Researcher: The target is a DUF1330 domain-containing protein from Micrococcaceae: MSAYVVVALEVNEEEQFAEYVEKVADSFGLYSVDVLASSSELEMIEGVAPSERIVILRFESPERARSWYSSPEYQRALPLRHAAADTKFMVTVKGLALA

The starting nanobody, numbered sequentially along its chain, is: QVQLVESGGGLVQPGGSLRLSCVASGFNRYIDPLYVDGWFRQAPGKEREGLSRINVRDGSVTSYSDSVKGRFTISRDNAKNTVYLQMNSLKPEDTAVYYCARALSFSKRRDGFRYWGQGTQVTVSS

Modeller: All structures and binding outcomes here are computed, with no experiments behind them.

Researcher: Is L104M+R114K a gain or a loss for binding, in your view?

Modeller: A predicted gain, so it becomes the running best. In CDR3, L104 touches target A18, while the longer methionine also reaches V21 and E22. K114 keeps arginine's salt bridge to target E22 but loses E15 and A18. Binder I31, L34 and F106 also gain contacts. Broader packing may outweigh the losses, though neither mutation is isolated.

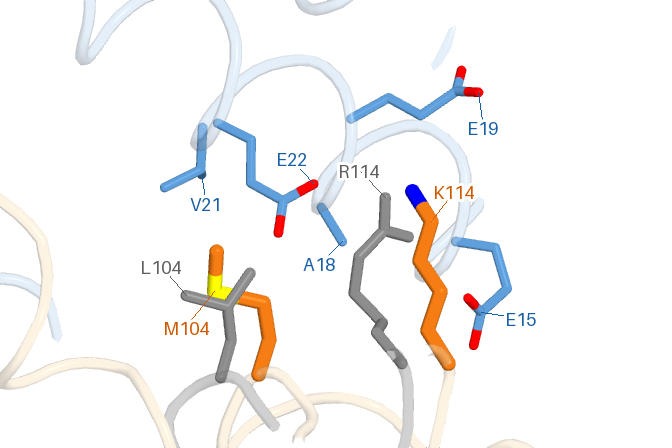
L104M+R114K near target E15, A18, V21 and E22, with old side chains gray, new ones orange and target residues blue. Each close-up shows one of several predicted models, with close polar atoms joined by dashes; the text follows the consensus of the predictions, so the two can differ.

Researcher: Is Y30H+L34D a stronger binder than the running best?

Modeller: No, it is predicted to be far weaker. In CDR1, Y30 rests against target F28 and G29, and L34 against target S38. The variant has no reliable bound structure, so I can only infer that a smaller ring and a new charge suit these contacts poorly.

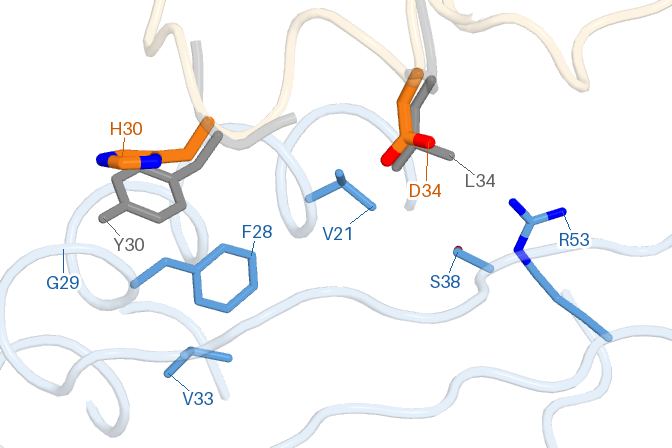
Y30H+L34D laid onto the earlier pose, near target F28, G29 and S38.

Researcher: Can I order F106L+R109N without worrying about losing binding?

Modeller: No, predicted binding drops. In CDR3, leucine keeps phenylalanine's packing against target F17, A18 and R53 and adds a backbone hydrogen bond to R53. Binder position 109 has no lasting contact either way. The contacts don't explain this loss.

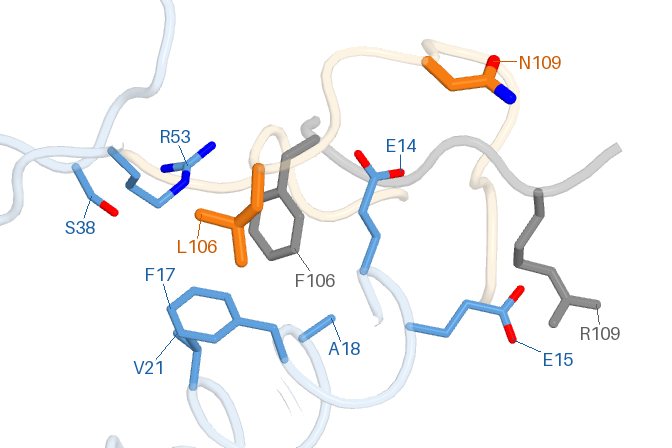
F106L+R109N near target F17, A18 and R53.

Researcher: Is V56L+S107L likely to make the binder stickier?

Modeller: Yes, it is modelled as stickier and becomes the running best. In CDR3, S107 only grazes target E14, whereas leucine lies against E14 and E15, plausibly using the nonpolar stems of those glutamates. Position 56 in CDR2 makes no consistent contact, though its contribution cannot be excluded.

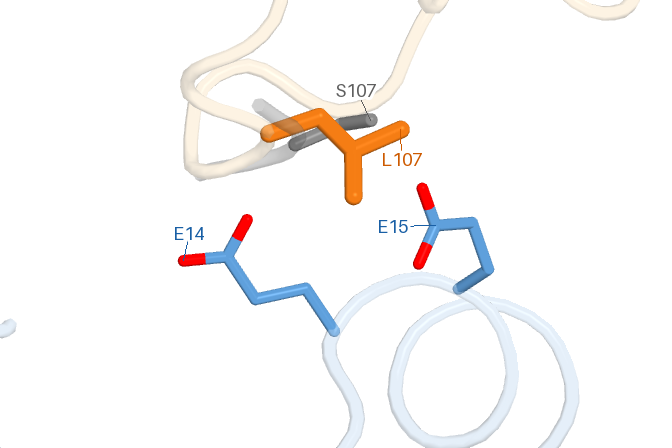
S107L beside target E14 and E15.

Researcher: Would you call L107G+K108S a gain or a loss?

Modeller: A predicted loss. Glycine gives up most of leucine's contact with target E14 and E15. Binder K108 holds target E14 through packing, a salt bridge and a backbone hydrogen bond, while serine scarcely reaches it. Trimming both side chains probably loosens CDR3 from this helix.

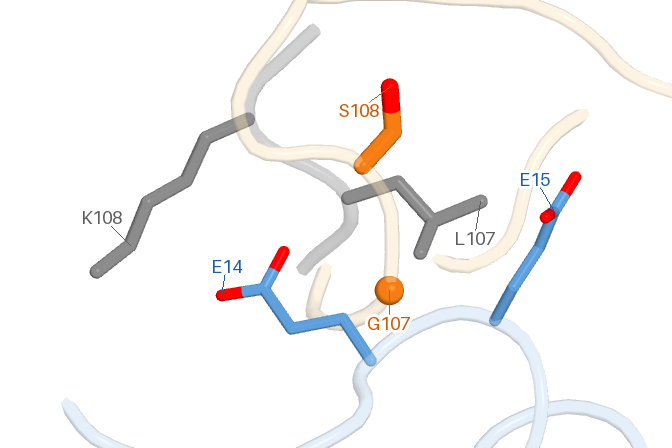
L107G+K108S beside target E14 and E15.

Researcher: Does R57H+M104Y bind more strongly than the running best?

Modeller: No, computed binding is much weaker. Tyrosine at 104 adds a hydrogen bond to target E22 but loses V21, and CDR2 position 57 loses a faint touch on target E41. Binder I31 and Y35 let go of target E22, binder P33 gains target V35, and K108 switches its salt bridge from target E14 to E52. The rigid ring may unsettle its neighbours, although R57H could share the blame.

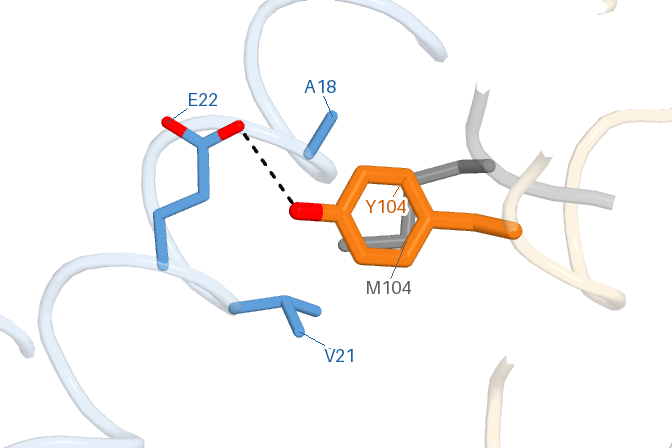
M104Y near target A18, V21 and E22.

Researcher: Can I order M104N+F106W+R109Q and expect to keep binding?

Modeller: No, binding is predicted to fall sharply, and no dependable pose emerges. Binder M104 and F106 together cover target F17, A18, V21, E22 and R53, while R109 only brushes target E15. A short polar amide and a bulky indole may fit the nonpolar middle of that patch badly.

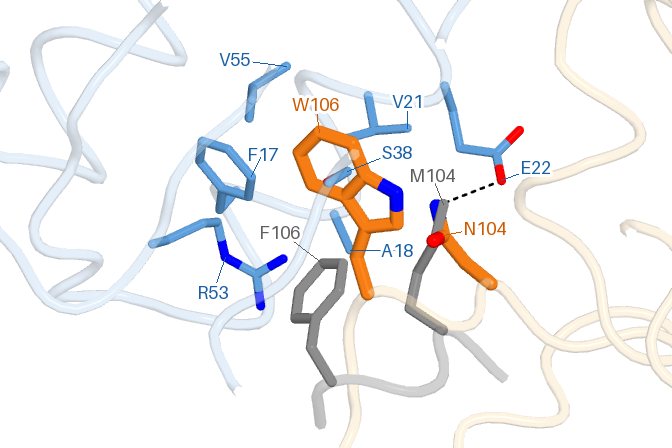
M104N+F106W near target F17, A18, V21, E22 and R53.

Researcher: Should L107F+K108R+Y115D make it stickier?

Modeller: No, it is expected to be far less sticky. In the running best, L107 and K108 engage target E14, and CDR3's Y115 packs against and hydrogen-bonds to target E22. Aspartate could repel that glutamate, but the variant's placement is too uncertain to tell.

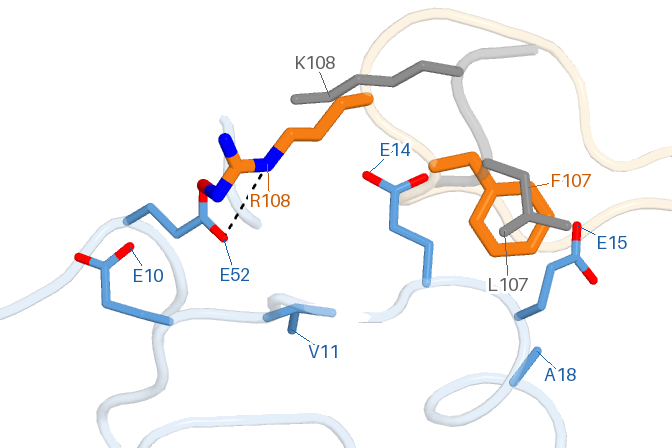
L107F+K108R near target E14, E15 and E52.

Researcher: Is Y30L+I31F a gain or a loss?

Modeller: A large predicted loss, with no trustworthy pose. Binder I31 nestles among target V21, E22, A25 and F28, while Y30 covers target F28 and G29. Both replacements are hydrophobic, so shape probably matters in this part of CDR1.

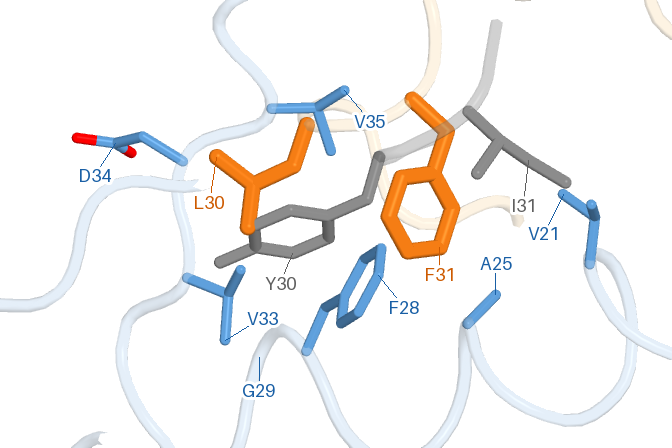
Y30L+I31F near target V21, A25, F28 and G29.

Researcher: Is L107N+K108N+Y115F stronger than the running best?

Modeller: No, it is modelled as much weaker and cannot be placed reliably. The mutations remove the leucine lying on target E14 and E15, the charge pairing with E14, and the hydroxyl that presumably bonds to E22. Any of these could matter.

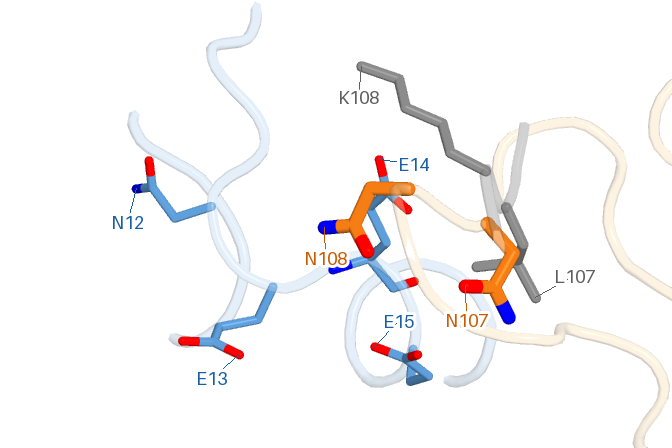
L107N+K108N laid onto the earlier pose, near target E14 and E15.

Researcher: Can I order V36A+F106I+R109S without risking binding?

Modeller: Yes, predicted binding improves, making this the running best. Isoleucine at 106 keeps target F17 and R53 and trades A18 and V21 for V11 and E14, so its branched shape may suit that spot between helix and strands. CDR1 position 36 has no stable contact before or after, and 109 loses a marginal one with target E15. Binder Y35 gains packing against target E22, K114 moves its salt bridge from target E22 to E15, and K108 loses its packing and salt bridge with target E14. No single mutation can claim the gain.

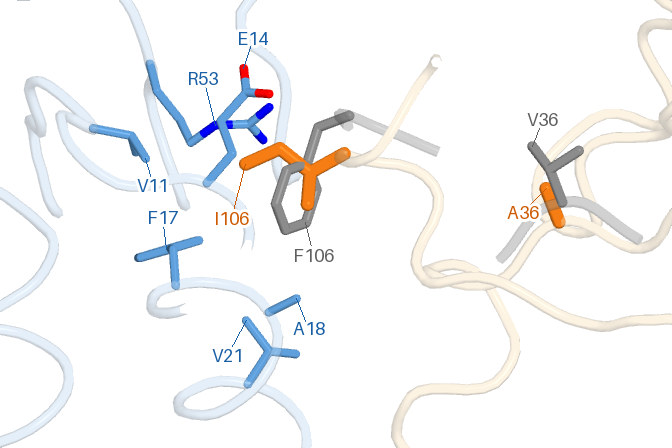
V36A+F106I with target V11, E14, F17 and R53.

Researcher: Is L34Y+I106Y likely to be stickier?

Modeller: No, far less sticky by prediction. Binder L34 only skims target V21 and S38, while I106 sits among target V11, E14, F17 and R53. The tyrosines may crowd the interface, but there is no convincing pose to confirm that.

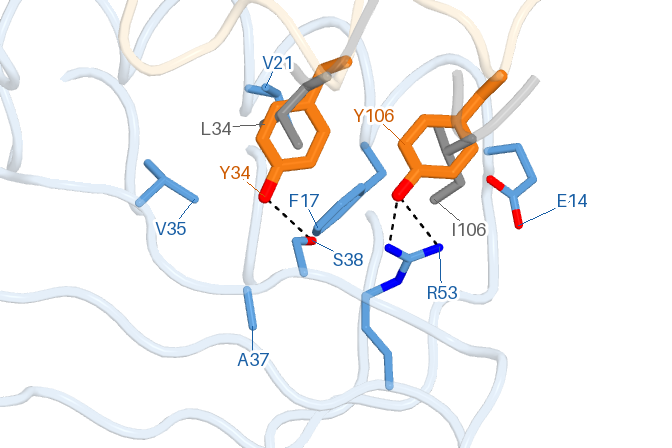
L34Y+I106Y near target F17, V21, S38 and R53.

Researcher: Do you see N28Y+Y30P as a gain or a loss?

Modeller: A heavy predicted loss, leaving the pose unresolved. In CDR1, N28 touches target A25 and hydrogen-bonds to its backbone. Tyrosine may be too long for that bond, while proline removes the ring covering target F28 and G29 and could distort the loop.

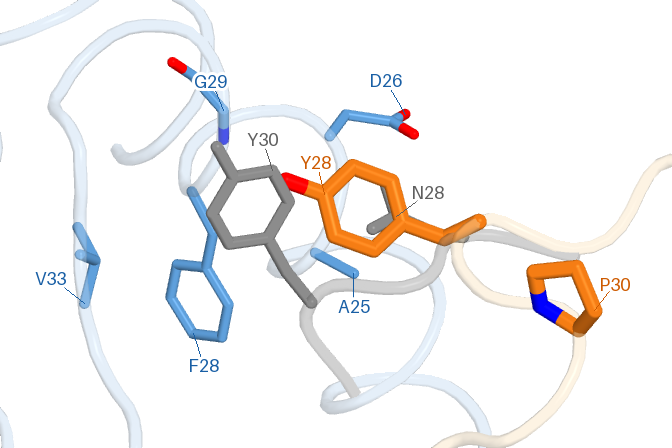
N28Y+Y30P laid onto the earlier pose, near target A25, F28 and G29.

Researcher: Is Y30N+K114H a stronger binder?

Modeller: No, it is computed to be far weaker. Asparagine makes only glancing contact with target A25, F28 and G29, and histidine swaps the salt bridge to target E15 for packing against A18. The binder shifts, with Y35 losing its packing on target E22 and L107 leaving target E15 and A18. Both loops may have lost an anchor.

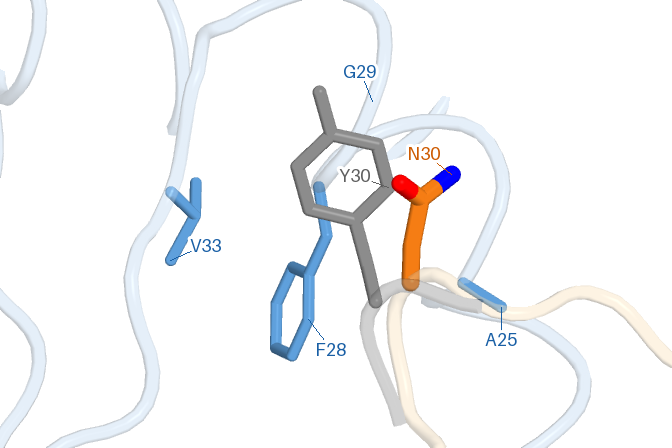
Y30N near target A25, F28 and G29.

Researcher: Could I order I106E+K114R without losing binding?

Modeller: No, predicted binding drops steeply. Glutamate abandons isoleucine's site for target S39 and the backbone of S40, ending up near the like-charged E41. Arginine bridges target E15 and E22 and touches A18. Binder K108 and S109 gain backbone hydrogen bonds to target E14, but L107 loses target E15 and A18. The added polar contacts apparently cannot offset lost packing and repulsion.

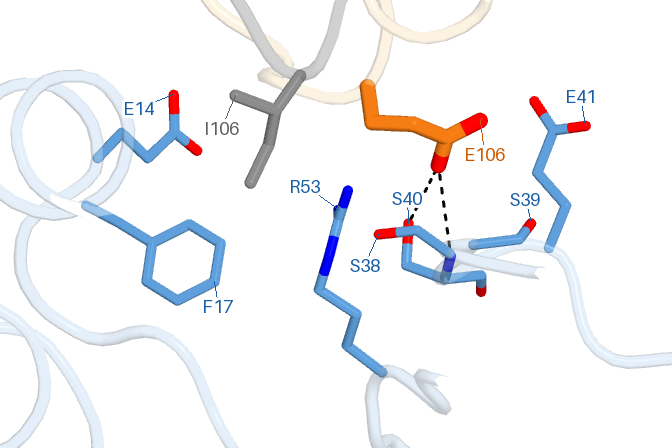
I106E near target F17, S39, S40, E41 and R53.

Researcher: Would N28F+I106W make it stickier?

Modeller: No, it is modelled as much less sticky. Phenylalanine touches target A25 and D26 but lacks asparagine's hydrogen bond. Tryptophan covers target F17, A18, V21 and R53 and bonds to E14's backbone, but loses V11. Although binder R57 gains a salt bridge to target E41, I31 and Y35 lose packing along the target helix, suggesting that the added bulk displaces CDR1.

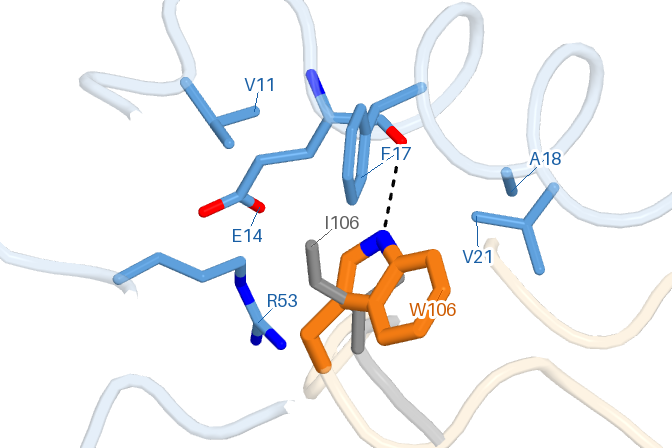
I106W near target V11, E14, F17, A18, V21 and R53.

Researcher: Which design is best overall?

Modeller: The one carrying V36A+V56L+L104M+F106I+S107L+R109S+R114K. Its predicted binding is far better than the start's, with moderate confidence in the interface. Its sequence is: QVQLVESGGGLVQPGGSLRLSCVASGFNRYIDPLYADGWFRQAPGKEREGLSRINLRDGSVTSYSDSVKGRFTISRDNAKNTVYLQMNSLKPEDTAVYYCARAMSILKSRDGFKYWGQGTQVTVSS

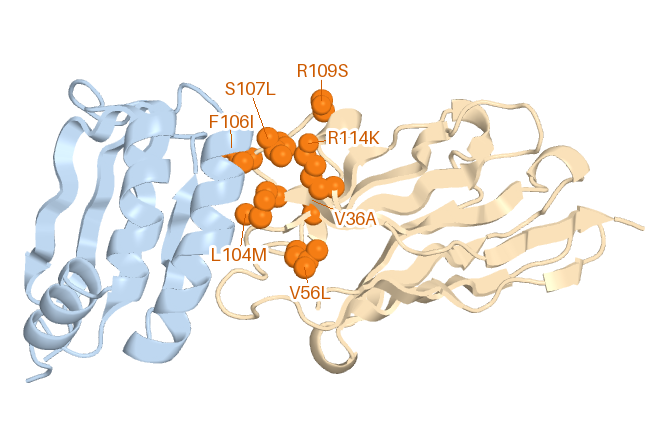
The final complex, with the target pale blue, the binder pale orange and side chains that differ from the start as orange spheres.

Researcher: What does this target want from a binder?

Modeller: The predictions favor aliphatic packing from CDR3: flexible M104 over target A18, V21 and E22, branched I106 among target V11, E14, F17 and R53, and L107 along target E14, E15 and A18. In CDR1, they favor keeping N28's amide at target A25, Y30's ring on target F28 and G29, and compact I31 against the helix. Target E22 takes hydrogen bonds from binder Y35 and Y115, and target E15 pairs with positively charged K114.

They disfavor variants that replace binder N28, Y30 or Y115, shorten 107 and 108 together, put tyrosine or asparagine at 104, or put tryptophan, tyrosine or glutamate at 106. Even leucine at 106 appears in a losing variant. Because the mutations come in groups, each single-position preference remains an inference.